The surface our nanobody covers is mostly helical, with a little loop at one edge. It mixes acidic side chains with exposed leucines and a few basic and aromatic residues, and it belongs to a YlbF family regulator from an Anaerolineae bacterium.

Here is the target sequence: MMMSEKLSQALAIYAVLEQKLSEEDFTTLATIAQSQGGLGELYQEIKVRADTYRSAREAFMTSGDADEAKTQQDSLLHVERQMAIIEYLRFA

And here is the starting nanobody: QVQLVESGGGLVQPGRSLRLSCAASGYTFSFYDMAWYRQAPGKQRELVASIYAPGRTKYADSVKGRFTISRDNGKNTVYLQMNSLKPEDTAVYYCNVDGGSYWGQGTQVTVSS

A model of the two together, with the target as the first chain:
């Protein structure tokens, strides 16, 4: 109901960011959002992944592996967009 | 519950092709990197191909130019197109999420001359 409306608005935000959720991903997020602490736990897991990608990017930049650094940067940006959608669902 | 179900394996002659599928459920598929691994009898499991969530791909040297990994986020499915198969490609193929500990049962690929 209210969470369903929030998820619909989050999809609109995702569309502006040129990201798309599958029907299954949307259903999974809705289930997580209904569990106690579930969105907070998902956010923390995503944040850890973001930190890992950032560290790996810096390591590859230092070693001169520009192709791998670019791969990590792309993953970091993707994860930052996930964090934005989760923050919206948590606080909007 | 995270579930990964591989399919599409079989027995083929050298030089032929196979397409493997991995149907995923129980997590936000589009958020995560996916990979194919393989394990031949008596050998360690090895990475074959990765597809990152934004779409970039990486391949083991032994399969570059012959194998193509792809994903369909609308169907929560990862594919491995295997062309120009060689006897050395004989293995059980597994899909895996972001290098994590969860694995499917695998699908057998046998390339017999």
């Amino acid at each position: 109901m209210m969470m369903s409306e929030k998820l619909s608005q989050a999809l609109a935000i995702y569309a502006v960011l040129e990201q798309k959720l599958s029907e299954e991903d949307f259903t999974t997020l809705a289930t997580i959002a209904q569990s106690q602490g579930g969105l907070g736990e998902l956010y923390q897991e995503i944040k850890v992944r973001a930190d890992t990608y950032r560290s790996a990017r810096e390591a590859f930049m230092t070693s001169g592996d520009a192709d791998e650094a670019k791969t990590q940067q792309d993953s970091l940006l993707h994860v930052e967009r996930q964090m934005a959608i989760i923050e919206y669902l948590r606080f909007a | 519950q995270v579930q990964l179900v591989e399919s599409g394996g079989g027995l083929v002659q050298p030089g032929r092709s196979l397409r493997l599928s991995c149907a995923a459920s129980g997590y936000t598929f589009s958020f995560y990197d996916m990979a194919w691994y393989r394990q031949a009898p008596g050998k360690q499991r090895e990475l074959v191909a990765s597809i990152y969530a934004p779409g970039r791909t990486k391949y083991a040297d032994s399969v570059k130019g012959r194998f193509t990994i792809s994903r369909d986020n609308g169907k929560n499915t990862v594919y491995l197109q295997m062309n120009s198969l060689k006897p050395e490609d004989t293995a059980v193929y597994y899909c895996n999420v972001d290098g994590g500990s969860y694995w499917g049962q695998g699908t057998q690929v046998t390339v017999s001359s």

Every structure and outcome we'll discuss is a computed prediction, plausible but untested by experiment.

At the start, the binder's CDR1 loop runs from the target's D25 and L29 across to its E45, R49, Y53 and Q82. CDR2 lies along the target helix carrying E68, T71 and H78. We make each variant from the best design so far, the baseline, and compare the two. All replacements are in the binder.

## Variant 1: S30R

S30R gives a worse predicted binder. The original serine hydrogen-bonds to target D25 through both backbone and side chain. Arginine could in principle pair with that acid, but here it yields no reliable placement, so we keep serine.

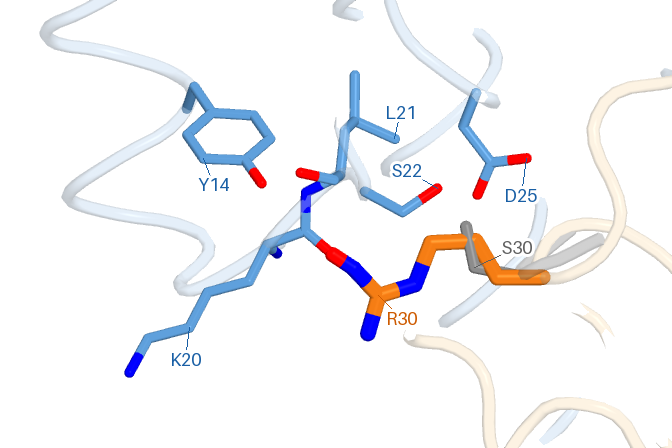
S30R is shown with the old side chain gray, the new one orange, and target residues including K20, L21 and D25 blue. The close-ups each come from a single predicted structure, whose polar contacts are dashed; the description keeps to bonds found in a majority of the models.

## Variant 2: F29M/Y32M/R56I

If we test F29M/Y32M/R56I, it should come out far behind the baseline. Binder Y32 and R56 hydrogen-bond to target E45 and T71, respectively, while binder F29 reaches target D25 through its backbone. Methionine and isoleucine lack those polar tips, a plausible cost, though we can't separate the three replacements.

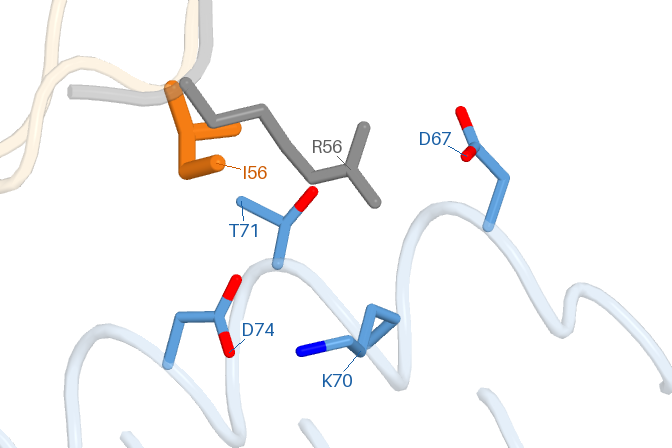
R56I is laid onto the baseline pose beside target D67, K70, T71 and D74.

## Variant 3: Y27F/T28R/Y32N

Compared with the baseline, Y27F/T28R/Y32N is predicted to bind far worse. Binder Y27 only grazes the target, but binder T28 rests against the target's own T28 and L29. Arginine may be too bulky there, and asparagine at 32 may fall short of target E45.

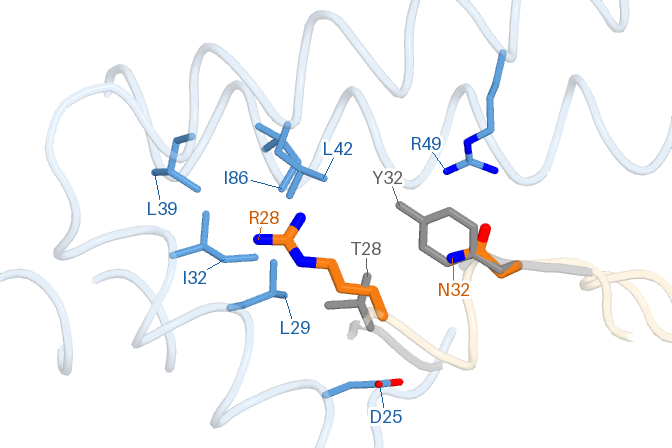
T28R and Y32N are overlaid on the baseline pose near target D25, L29, L42 and R49.

## Variant 4: A53S

A53S makes for weaker modelled binding. The alanine sits against target H78, and with serine the binder's position becomes uncertain. Perhaps the added hydroxyl must shed water without finding a partner in return.

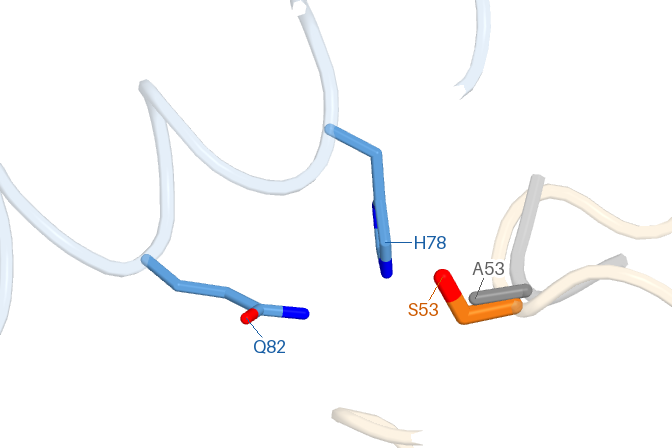
A53S appears beside target H78 and Q82.

## Variant 5: P54D

Put P54D to the test, and it should trail the baseline. The proline lies against target D74 and H78. We have no dependable new contacts, but aspartate would put one acid beside another, so repulsion is a reasonable guess.

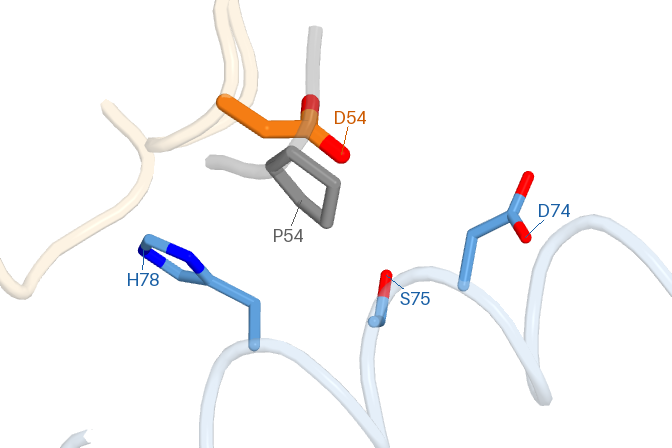
P54D is shown with target D74, S75 and H78.

## Variant 6: F31Q

Weighed against the baseline, F31Q has far worse predicted binding. The phenylalanine nestles among target L29, I46 and Q82, while its backbone hydrogen-bonds to target R49 and Q82. Glutamine has the same backbone, so the likely loss is the hydrophobic ring, which may also hold that backbone in place.

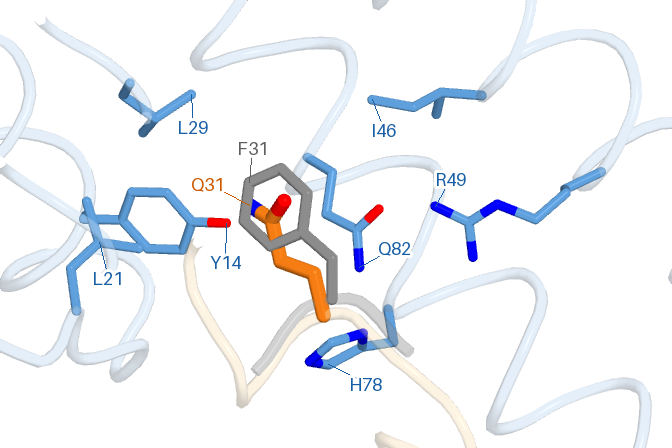
F31Q is laid onto the baseline pose among target L29, I46, R49 and Q82.

## Variant 7: T28V/S30R/P54K

T28V/S30R/P54K gives a better predicted binder, and all three replacements enter the baseline. Valine keeps the contacts with target T28 and L29 and adds D25. Arginine forms a salt bridge with target D25, leans on L21 and hydrogen-bonds to the K20 backbone. Lysine lies against target H78, though close to the like charge of R81.

Elsewhere, binder Y52 gains a hydrogen bond to target Q72. The binder's F29 and N76 lose their bonds to target D25 and S22, and its F31 leaves target I46. Remember that S30R alone is unfavorable: either its effect depends on its neighbors, or they outweigh its cost.

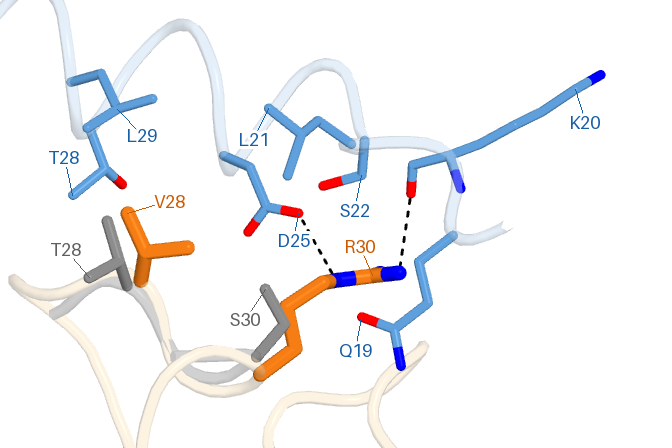
S30R and T28V are shown near target K20, L21, D25, T28 and L29.

## Variant 8: G26H/F31D/R56K

If G26H/F31D/R56K is tested, it should fall far behind the new baseline. Binder G26 hardly meets the target, F31 rests on target Q82, and binder R56 hydrogen-bonds to target T71 and the D67 backbone. Given F31Q, trading the ring for a charge is a natural suspect, though the other replacements may contribute.

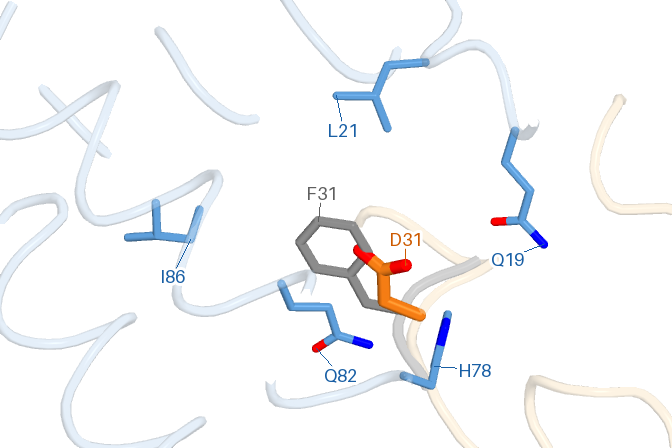
F31D is overlaid on the baseline pose near target L21, H78, Q82 and I86.

## Variant 9: Y32E

Set against the baseline, Y32E is computed to bind far worse. The tyrosine lies along target E45 and R49 and hydrogen-bonds to E45. Glutamate might attract the arginine, but it gives up the ring and the hydrogen-bond donor, and probably repels that acid.

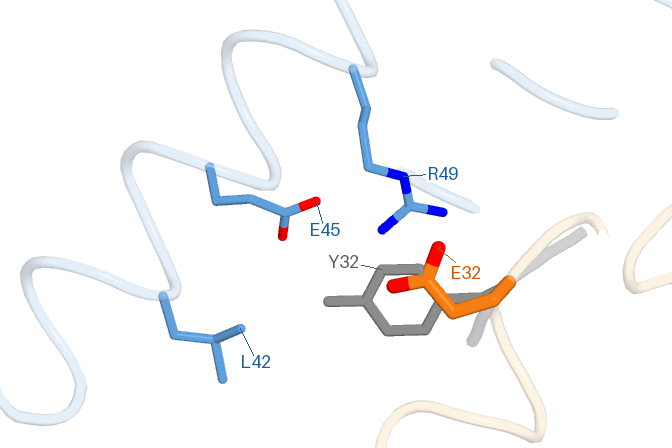
Y32E is laid onto the baseline pose beside target L42, E45 and R49.

## Variant 10: R30S/F31N/G99R

R30S/F31N/G99R leaves us with a far worse predicted binder. It removes the arginine that pairs with target D25 and the ring that meets target Q82, while binder G99 has no lasting contact to lose. The result fits a need for a hydrophobic residue at 31, without isolating it.

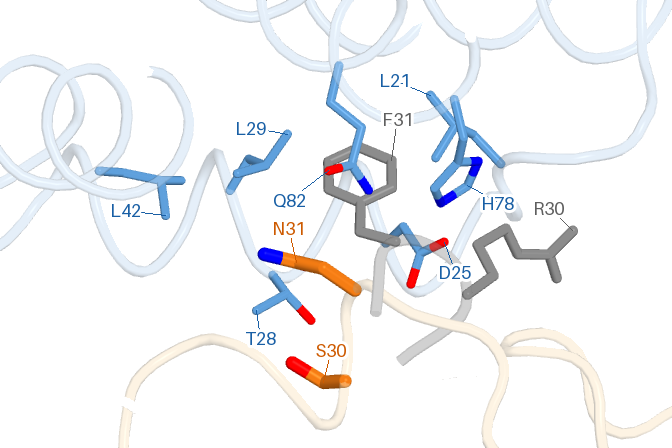
F31N and R30S appear with target L21, D25, L29 and Q82.

## Variant 11: Y27S

In a test, Y27S should finish far behind the baseline. This tyrosine only brushes target T28, so its contacts don't explain the result. The ring may help support the shape of CDR1.

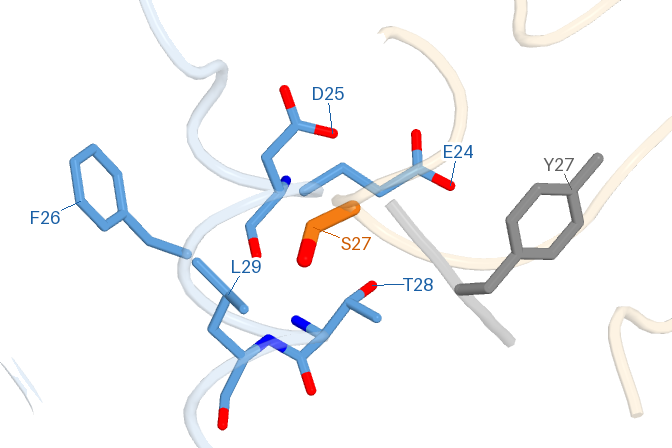
Y27S is overlaid on the baseline pose near target E24, D25 and T28.

## Variant 12: D33R

Next to the baseline, D33R has far poorer modelled binding. The aspartate hydrogen-bonds to target Y53, and with arginine the complex has no trustworthy arrangement. A long, positive donor probably cannot stand in for a short, negative acceptor.

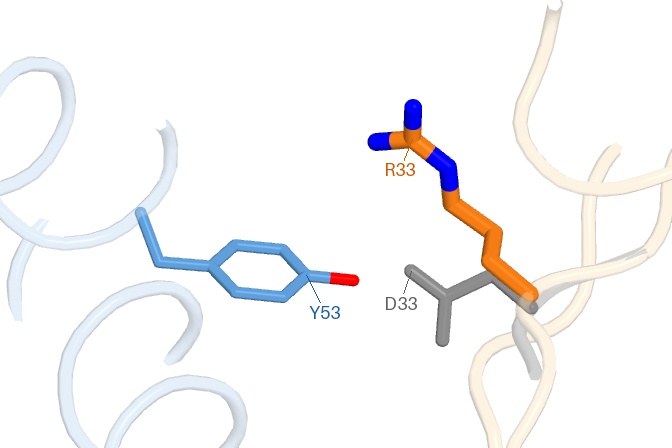
D33R is laid onto the baseline pose beside target Y53.

## Variant 13: G99N

G99N gives a far better predicted binder, and we carry it forward. Neither glycine nor asparagine at this CDR3 position holds a steady contact with the target, so direct contacts offer no explanation. Replacing a flexible glycine may settle the binder's loops.

The contacts that change are elsewhere. Binder V28 gains target L21, binder F29 recovers its backbone bond to target D25, and binder A53 leaves target H78. Binder R30 gives up its bond to target K20 and its salt bridge with D25; it now lies against target Y14 and pairs with E18.

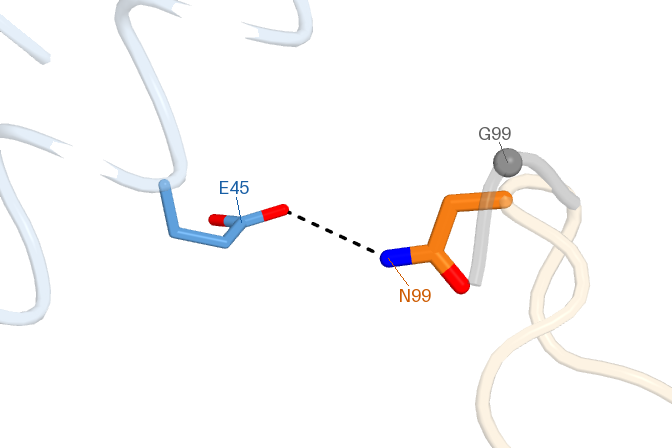
G99N is shown with target E45.

## Variant 14: G26R/Y32W/K58H

If we try G26R/Y32W/K58H, it should land far behind this baseline. Binder G26 only skims the target. Tryptophan keeps an aromatic surface at 32 but lacks the hydroxyl that bonds to target E45, and a mostly neutral histidine is unlikely to preserve lysine's salt bridge with target E68. Any of the three could contribute.

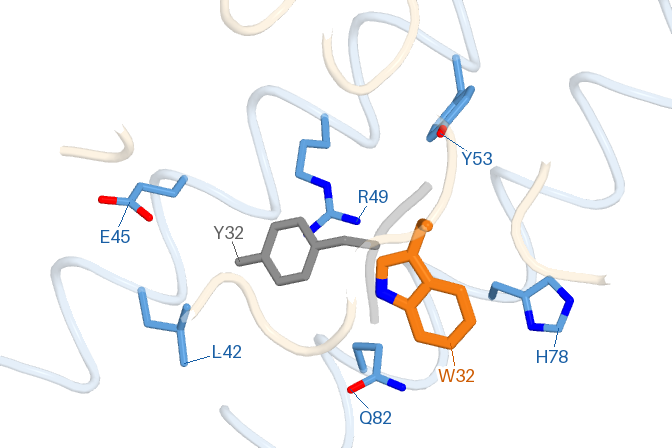
Y32W appears among target L42, E45, R49 and Y53.

## Variant 15: V28P/F29W/Y52V

Judged against the baseline, V28P/F29W/Y52V is expected to bind far worse. Binder V28 sits against target L21 and L29, and the neighboring F29 backbone bonds to target D25. Proline or a bulkier ring could distort that stretch. Valine at 52, meanwhile, cannot supply tyrosine's hydrogen bond to target Q72.

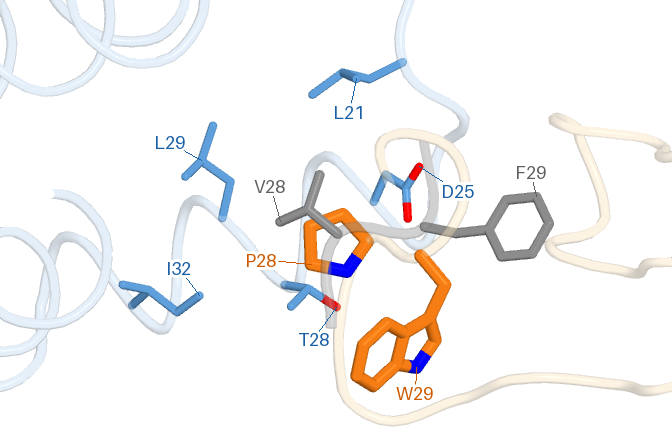
V28P and F29W are overlaid on the baseline pose near target L21, D25, T28 and L29.

## Variant 16: R30S/K54P/N99G

R30S/K54P/N99G, which restores three starting residues, gives a worse predicted binder. Serine hydrogen-bonds to target D25 but lacks arginine's reach to Y14, E18, Q19 and L21. Proline fits against target D74, S75 and H78, removing the like charge near R81 but also lysine's salt bridge with E18.

Binder F31 regains target I46, while binder V28 loses target L21, and the binder's Y52 and R56 lose their links to target Q72 and E68. The lost charge pairs may matter, but undoing G99N could itself account for the decline.

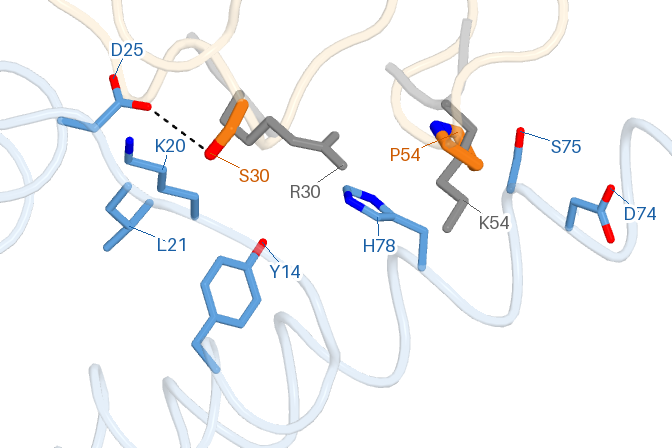
R30S and K54P are shown with target Y14, L21, D25, D74 and H78.

## Variant 17: V28T

If V28T is tested, it should come out far behind the baseline. The valine touches target L21, D25, T28 and L29, whereas the threonine variant cannot be placed with confidence. These side chains have nearly the same shape, with a hydroxyl replacing a methyl, so we can infer that the spot between the leucines prefers a nonpolar group.

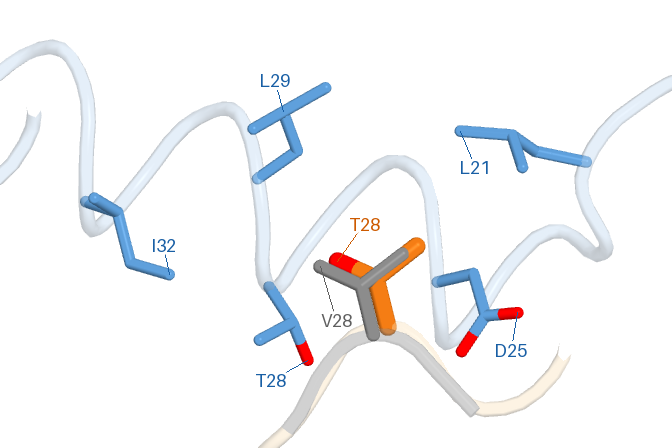
V28T is laid onto the baseline pose beside target L21, D25, T28 and L29.

## What the target asks of a binder

Our best design is variant 13, carrying T28V/S30R/P54K/G99N. It has a confidently modelled interface and is predicted to bind far better than the starting nanobody.

Here is its sequence: QVQLVESGGGLVQPGRSLRLSCAASGYVFRFYDMAWYRQAPGKQRELVASIYAKGRTKYADSVKGRFTISRDNGKNTVYLQMNSLKPEDTAVYYCNVDNGSYWGQGTQVTVSS

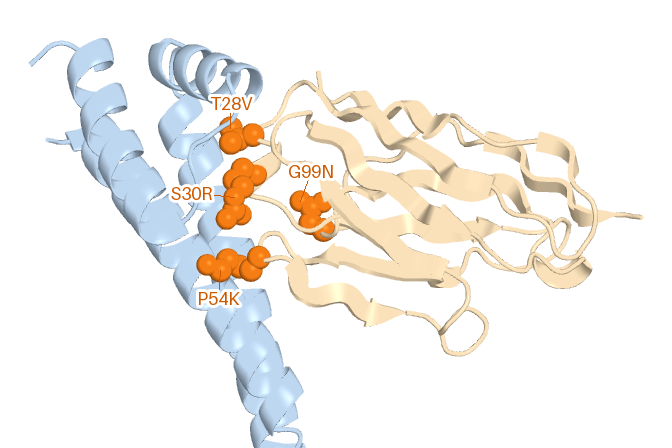
The whole final complex shows the target in pale blue and the binder in pale orange, with the T28V/S30R/P54K/G99N side chains as orange spheres.

So what do the predictions favor? In CDR1, they favor a compact hydrophobic valine at 28 against the target's leucines, and phenylalanine at 31 against target Y14 and Q82. Tyrosine at 32 offers a ring and a hydroxyl to target R49 and E45, and aspartate at 33 accepts a bond from target Y53.

Around that core, they favor positive side chains facing the target's acids: binder R30 and K54 toward target E18, and binder R56 and K58 toward target E68. That evidence comes from combined replacements, and arginine at 30 is unfavorable when added alone to the starting design. They also favor tyrosine at 27 and asparagine at 99, despite little or no direct contact.

Finally, the predictions argue against polar side chains at binder positions 28 and 31, serine at 27 or 53, acids at 32 or 54 beside the target's own acids, and reversing the charge at 33.